# A nanobody against an EthD domain, mutation by mutation

An arginine stands out on the surface of this EthD domain-containing protein from Sphingomonadaceae, close to a pair of glutamates and a hydrophobic helical patch. The starting nanobody meets it with two of its loops.

Target sequence: MTVTVITLLKRRQGMSPQDFRAYYEGNHRKIGEAVLSGYATRYVRRYLTPMDGIDEPFDFDVVMEIDFPDEPTRDACFAALGDPQTLAMIVEDEEKLFDRSRIRTFTVTESASVMAR

Starting nanobody: QVQLVETGGGLVQAGGSLRLSCAASGRTSSIQYMAWFRQAPGTEREFVALISLRGGTKYADSVKGRFVISRDNDKNMAYLQMNSLKSEDTAIYYCGAALAYWILYLYREEFYLYWGQGTQVTVSS

Predicted complex (target, then binder):
Amino acid sequence: MTVTVITLLKRRQGMSPQDFRAYYEGNHRKIGEAVLSGYATRYVRRYLTPMDGIDEPFDFDVVMEIDFPDEPTRDACFAALGDPQTLAMIVEDEEKLFDRSRIRTFTVTESASVMAR
Amino acid sequence: QVQLVETGGGLVQAGGSLRLSCAASGRTSSIQYMAWFRQAPGTEREFVALISLRGGTKYADSVKGRFVISRDNDKNMAYLQMNSLKSEDTAIYYCGAALAYWILYLYREEFYLYWGQGTQVTVSS
């Protein structure tokens, strides 16, 4: 049914969490919306705060979710992002806010429990 | 922009070994994957091996167990150690670089944005 892609993201070195979120939501998000338009049904940035308040060096700052209606639509979207001009534009902006060496992307298989009230 | 230069090709007898090198320059921090492809006369470019920036590797079935890809991030180098060479390994070997991390089919040449000029490997019987 819905097809989900999860991406784990770390802010670039030298960027505060506040500046990172401001740039992501004010600038990079708009690029994402433009390139995902017509393909994705959902584009979510989940900003993570460690529950213990400790900033561990291996932590990620964002879990990003992109949902598609089916696999062919997902594949078409990612093929379109491979266009050299589009790819160069995306990478250039990613370097302003992300540590691209820390980016990891996953397809998802979901198993859900039905919870009691 | 990224530039790639292959070296290390040459003539080698069957059963021998050869080590190819690929030097990357320019905006090398943008690279997510480096790969080797090869092309024999009259054929399309075929995937040989890839390595991620974290050291994860994949190989074509035809070279698995014989070829080893490695990377030196400090020098922006990728290497292909080719052992137990066979006449069917004769080809021009190309180094490619991919910048996207969302590519589902890294075996396909269209996902590599930058390429070297190639280096000839010839395996004689």

All structures are predicted, and every outcome comes from a model's interface score, unconfirmed by experiment. Numbering is sequential along each chain and follows no antibody scheme. Mutated residues belong to the binder, and the partners they touch belong to the target. Each variant is compared with the template, the best design so far.

## Q32->Y, Y101->P, W102->F, L113->Y

In CDR1, Q32 hydrogen-bonds to the R100 backbone. In CDR3, Y101 bonds to E94, W102 lies against F78, L81, L87 and I90, and L113 touches P84 and L87. How does rearranging the aromatics fare?

Result: The variant is inferior by the score. Y32 and P101 lose their predecessors' hydrogen bonds, and F102 gains T105 but misses L87 and I90. These losses probably outweigh a new bond from Y113 to the G82 backbone.

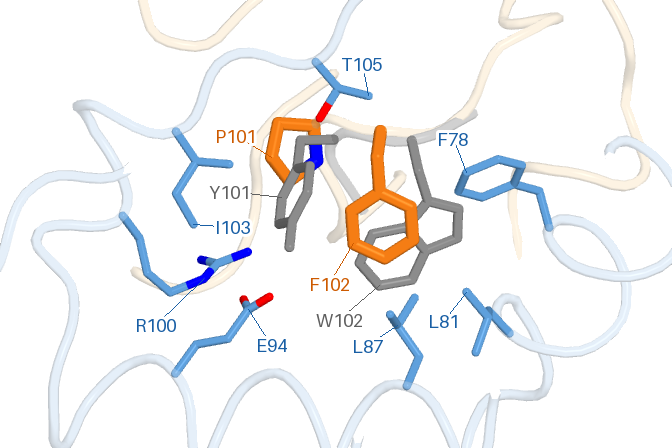
W102->F and Y101->P near F78, L81 and E94, with old side chains gray, new ones orange and target residues blue. These views use one predicted model apiece and draw its polar contacts as dashes; the text follows the consensus of the predictions, so the two can differ.

## S30->V, L113->Q

S30 in CDR1 bonds to E95 and, through its backbone, to R100, while L113 rests on P84 and L87. What comes of swapping their polarities?

Result: A stronger binder is expected, and it becomes the template. V30 keeps the backbone bond and Q113 still touches L87. Binder S29 takes over bonding to E95, which may offset binder R27's lost salt bridge.

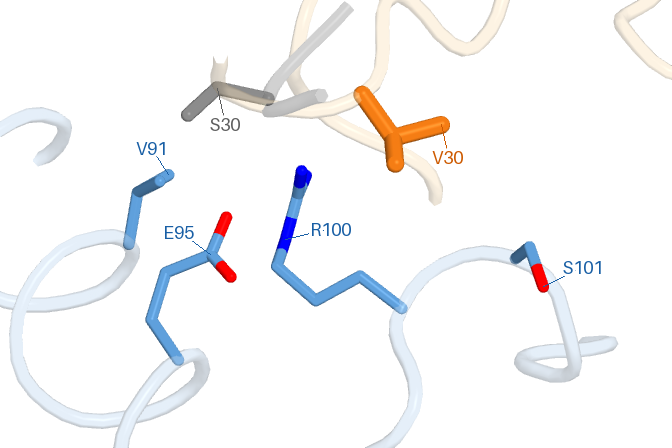
S30->V beside E95, R100 and S101.

## Q32->H, Y101->W, I103->D, Y105->F

Q32 bonds to the R100 backbone, and Y101 meets E94 and target I103. The binder's own I103 has no steady partner, and Y105 grazes D75. How do these four mutations fare together?

Result: This variant is superior by the score and carries forward. W101 retains the E94 bond while spreading across target T7, I103 and T105. H32 adds packing on R100 and F105 on D75, whereas D103 only brushes F78. Broader packing is the likely benefit.

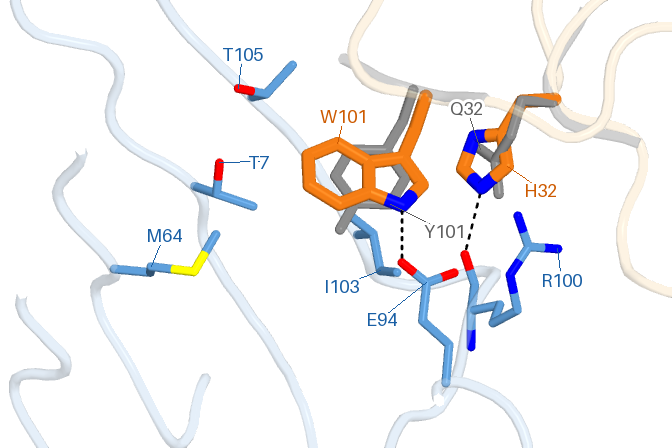
Y101->W and Q32->H among T7, E94, R100 and target I103.

## V30->S, H32->Q, W101->Y, Q113->D

V30 and H32 lean on R100, W101 reaches T7 and T105, and Q113 touches L87. What do three reversions and an aspartate do?

Result: The variant is expected to be a weaker binder. Y101 no longer reaches T7 or T105, and D113 scarcely meets L87. S30 bonds to E95, but binder S29 loses its bonds there and to R100. Reduced coverage probably contributes.

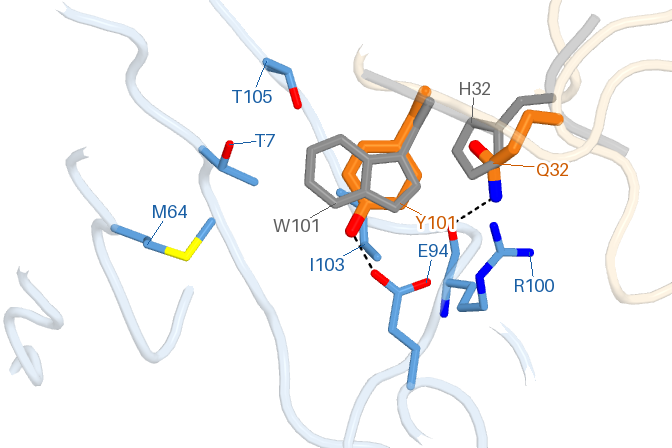
W101->Y and H32->Q near T7, E94, R100 and T105.

## S29->F, V30->F, R54->K, L104->P

S29 bonds to E95 and R100, and V30 touches R100 and S101. R54 in CDR2 bonds to the target backbone at S101 and I103, and L104 rests on R74. How do two rings, a lysine and a proline compare?

Result: The variant is far inferior by the score. F30 finds E95 and P104 finds F78, but F29 has no steady partner and K54 only skims S101. Lysine keeps arginine's charge without its forked hydrogen-bonding tip, so lost bonds are a plausible cause.

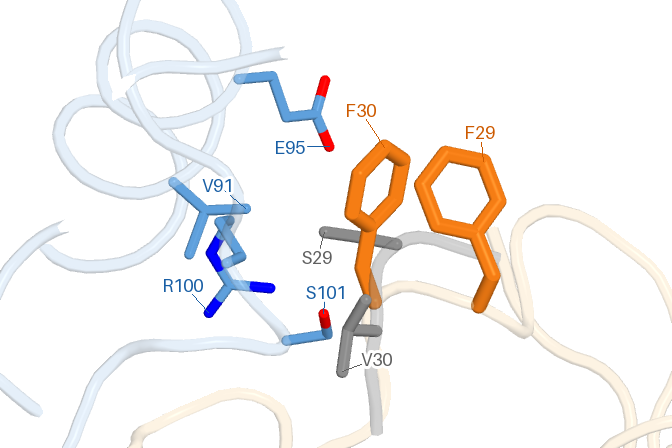
V30->F and S29->F near E95, R100 and S101.

## L53->P, F105->L

L53 in CDR2 sits against S101, and F105 against D75. What happens when both shrink?

Result: The score is essentially unchanged, and the template stays. P53 still touches S101, while L105 has no lasting contact. Small gains elsewhere, such as binder L99 reaching L87, may balance the losses.

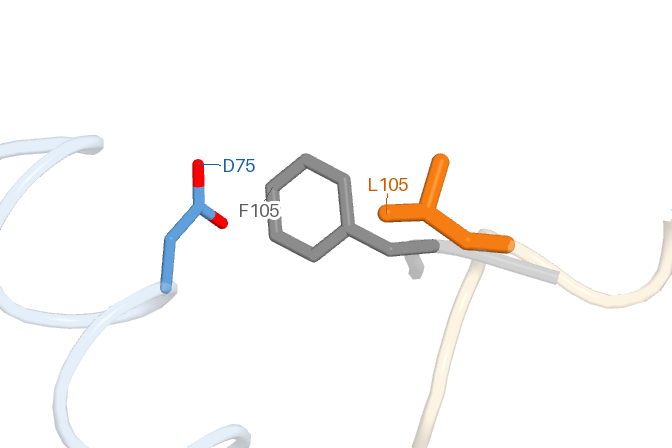
F105->L beside D75.

## R54->I, L99->Y

R54 bonds to the target backbone despite the nearby positive charge of R104. L99 in CDR3 touches V91 and makes a backbone bond to R100. What follows from removing that charge clash and enlarging L99?

Result: A much weaker binder is predicted. Y99 adds L87 to its contacts, but I54 makes no stable contact, and binder S29 and V30 loosen around R100. The arginine's bonds may be worth more than its repulsion costs.

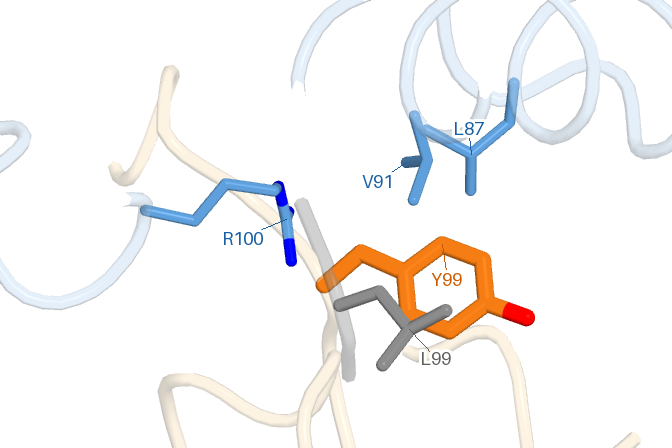
L99->Y near L87, V91 and R100.

## R54->A, L99->H, L104->F, F105->Q

R54 holds the target backbone, while L99, L104 and F105 touch V91, R74 and D75 respectively. How does this mix of sizes and polarities fare?

Result: By the score, it is greatly inferior. F104 extends to F78 and T107, but A54 and Q105 make little or no contact, and H99 trades V91 for L87. Binder S29 and V30 also lose their bonds to R100, so the damage is probably shared.

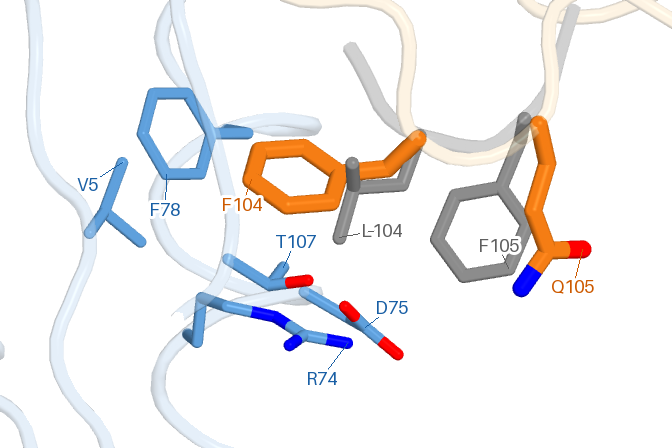
L104->F and F105->Q near R74, D75, F78 and T107.

## V30->S, W101->Y, D103->E

V30 packs against R100 and S101, W101 covers target T7, I103 and T105, and D103 brushes F78. What do two reversions and a longer acid bring?

Result: The variant is expected to bind far more weakly. Y101 gives up T7 and T105, binder S29 loses its bonds, and E103 finds no steady partner. The contacts do not clearly explain why the drop exceeds that of the earlier reversions.

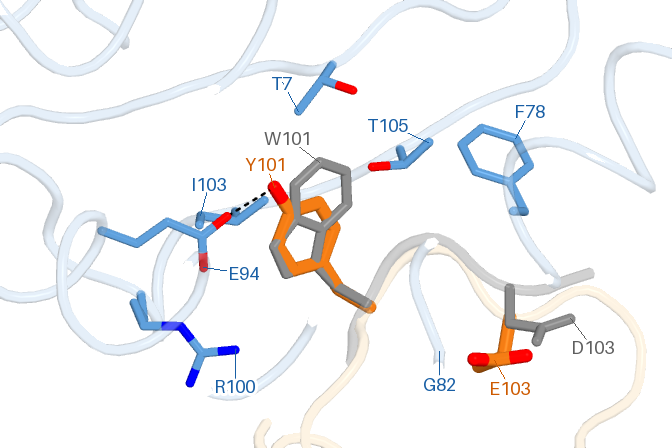
W101->Y and D103->E near T7, F78, E94 and T105.

## V30->S, R54->Y, W102->L

V30 touches R100, R54 bonds to the target backbone, and W102 lies on the hydrophobic patch around F78. What if all three loops change at once?

Result: The variant is markedly inferior by the score. The model cannot place it reliably on the target, so there are no new contacts to interpret or to blame.

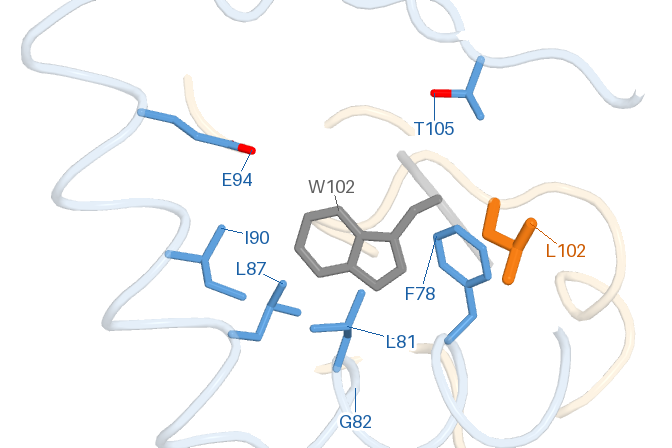
W102->L near F78, L81, L87 and I90.

## S29->D, V30->K, L99->P

S29 bonds to E95 and R100, V30 packs on R100 and S101, and L99 on V91. How are two charges and a proline received?

Result: Predicted binding is much weaker. K30 and P99 keep their backbone bonds to R100, but K30 loses its packing and P99 shifts to L87. D29 puts a negative charge beside E95, likely replacing attraction with repulsion.

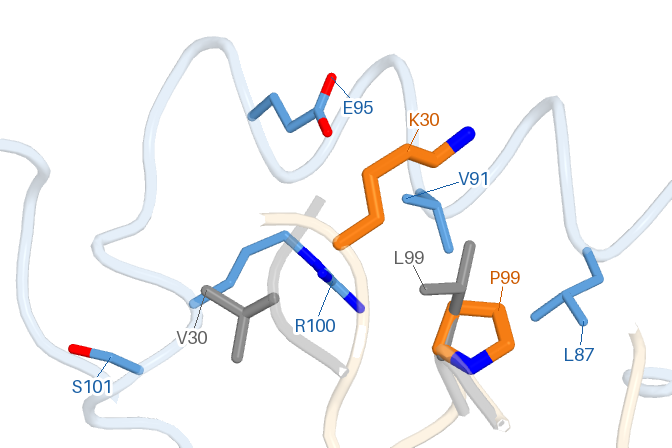
V30->K and L99->P near L87, V91, E95 and R100.

## V30->T, L53->I, A98->S

V30 touches R100 and S101, L53 touches S101, and A98 in CDR3 has no steady partner. What do three conservative mutations do?

Result: The variant is superior by the score and is the new template. T30 and I53 keep their predecessors' contacts, S98 makes none, and binder R54 gains packing on R104. Threonine offers valine's shape with a hydroxyl, which may suit this polar spot, but the contacts explain little of the gain.

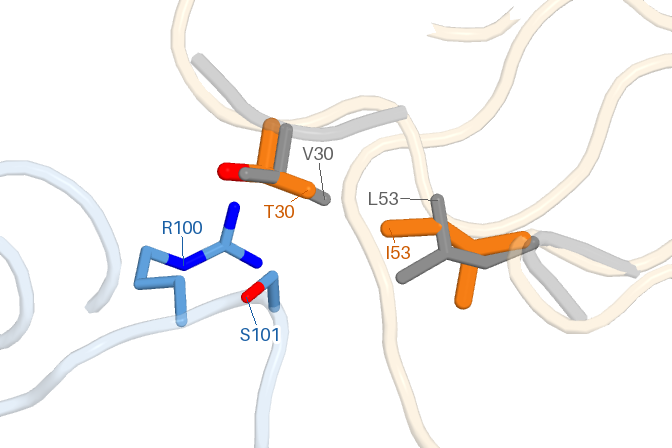
V30->T and L53->I beside R100 and S101.

## T30->S, L104->F

T30 packs against R100 and S101, and L104 against R74 and F78. What comes of trimming one and enlarging the other?

Result: A weaker binder is expected. S30 gains a bond to E95 but loses its packing, while F104 adds T107. Threonine's methyl group may matter, or the ring may fit poorly; this pair cannot separate the two.

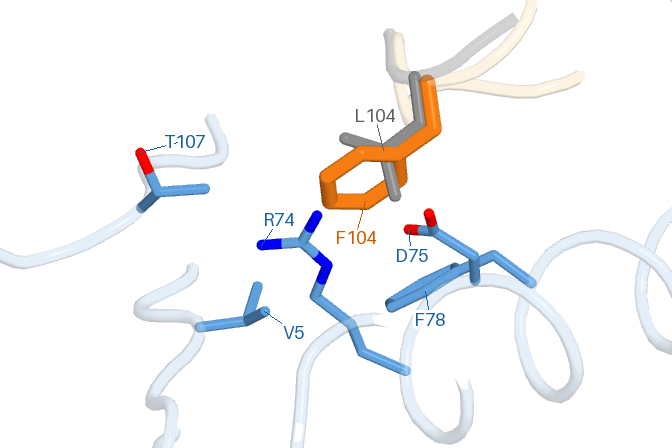
L104->F near R74, F78 and T107.

## T30->K, W102->Y, F105->R

T30 meets R100 and S101, W102 covers F78, L81 and L87, and F105 lies on D75, F78 and A79. With acidic residues nearby, how do a lysine, a tyrosine and an arginine fare?

Result: The variant proves far inferior by the score. K30 forms a salt bridge with E95, but Y102 misses L87 and R105 merely grazes A79. The new ion pair apparently cannot repay the lost aromatic packing.

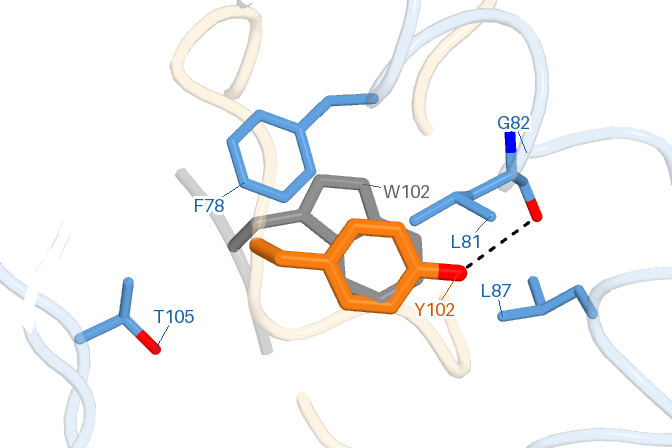
W102->Y near F78, L81 and L87.

## S29->G, T30->I, I53->M

S29 bonds to E95 and R100, while T30 and I53 both touch S101. What happens without the two hydroxyls and with a more flexible side chain at 53?

Result: The variant is expected to be a much weaker binder. I30 and M53 preserve the old contacts, but G29 has none that persist. The missing serine bonds are the likeliest cause, although glycine may also loosen the loop.

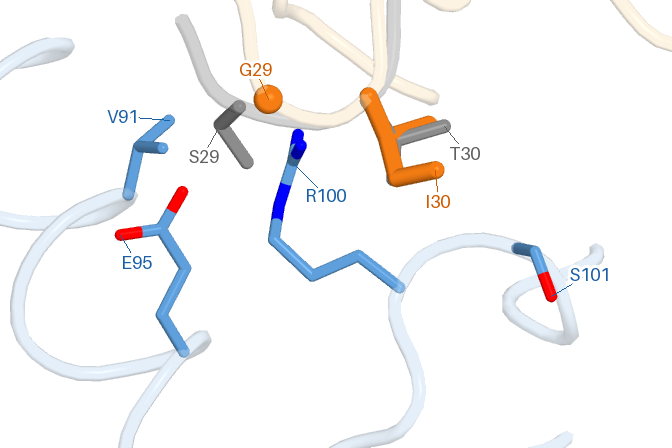
T30->I and S29->G near E95, R100 and S101.

## H32->Y, I53->D, L99->N

H32 bonds to the R100 backbone and touches target I103, I53 rests on S101, and L99 on V91. How do a larger ring and two polar side chains compare?

Result: The score marks this variant as far inferior. Y32 loses target I103, D53 loses S101, and N99 retains only its backbone bond. Binder R27 regains its E95 salt bridge as S29 lets go. Lost packing and the missing serine bonds probably both count.

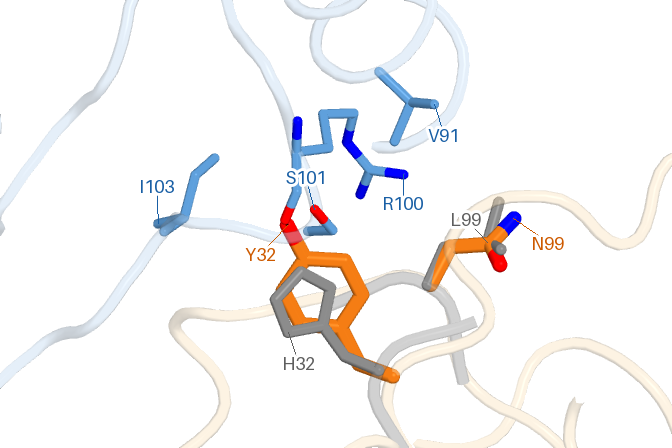
H32->Y and L99->N near V91, R100 and target I103.

## S29->N, H32->K, I53->L

S29 links E95 and R100, H32 touches R100 and target I103, and I53 meets S101. What do two longer polar residues and a reversion bring?

Result: Much weaker binding is predicted. L53 still touches S101, but N29 barely reaches E95, K32 misses target I103, and binder R54 loses its bond to that residue's backbone. Asparagine seems unable to reproduce serine's hydrogen-bond geometry.

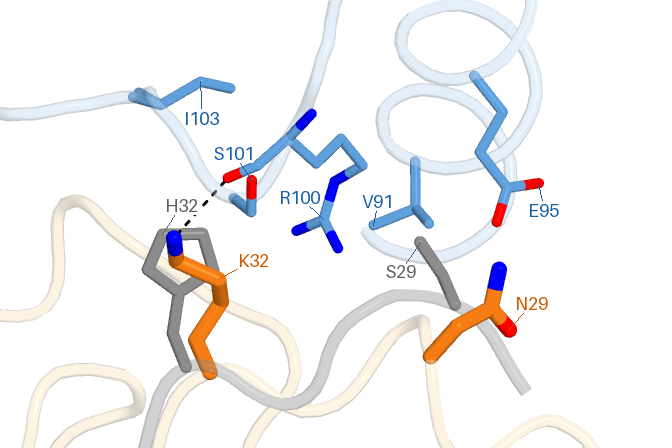
H32->K and S29->N near E95, R100 and target I103.

## What this target wants

The best design is the template that emerges from V30->T, L53->I and A98->S. It also carries Q32->H, Y101->W, I103->D, Y105->F and L113->Q. It is far superior to the start by the score, and its interface is predicted with confidence.

Final nanobody: QVQLVETGGGLVQAGGSLRLSCAASGRTSTIHYMAWFRQAPGTEREFVALISIRGGTKYADSVKGRFVISRDNDKNMAYLQMNSLKSEDTAIYYCGASLAWWDLFLYREEFYQYWGQGTQVTVSS

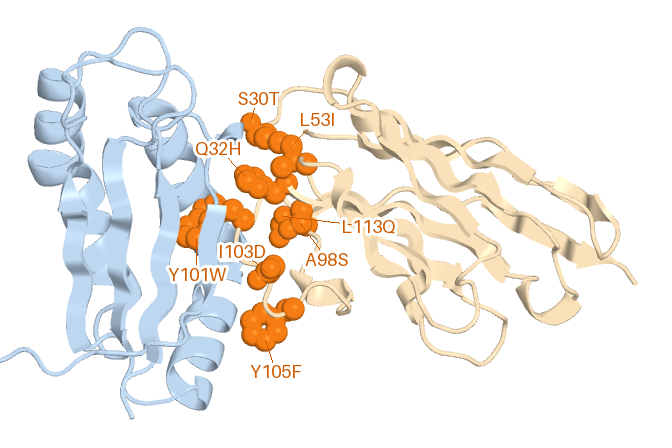
The final complex, with the target pale blue, the binder pale orange and side chains that differ from the start as orange spheres.

Every variant combines mutations, so preferences at single positions are inferences. Around target E95, R100 and S101, the predictions favor serine at binder position 29 for hydrogen bonding, a small branched threonine or valine at 30, and histidine at 32. Position 53 takes a compact nonpolar side chain, and arginine at 54 bonds to the target backbone despite its charge.

In CDR3, they favor leucine at 99 against V91, tryptophan at 101 to span the target's strands and bond to E94, and tryptophan at 102 over F78, L81 and L87. Binder L104 and F105 extend the packing along the helix from R74 to A79.

The predictions discourage replacing binder S29, R54 or L99, shrinking either tryptophan, placing an acid beside E95, and trading packing for an isolated hydrogen bond or salt bridge.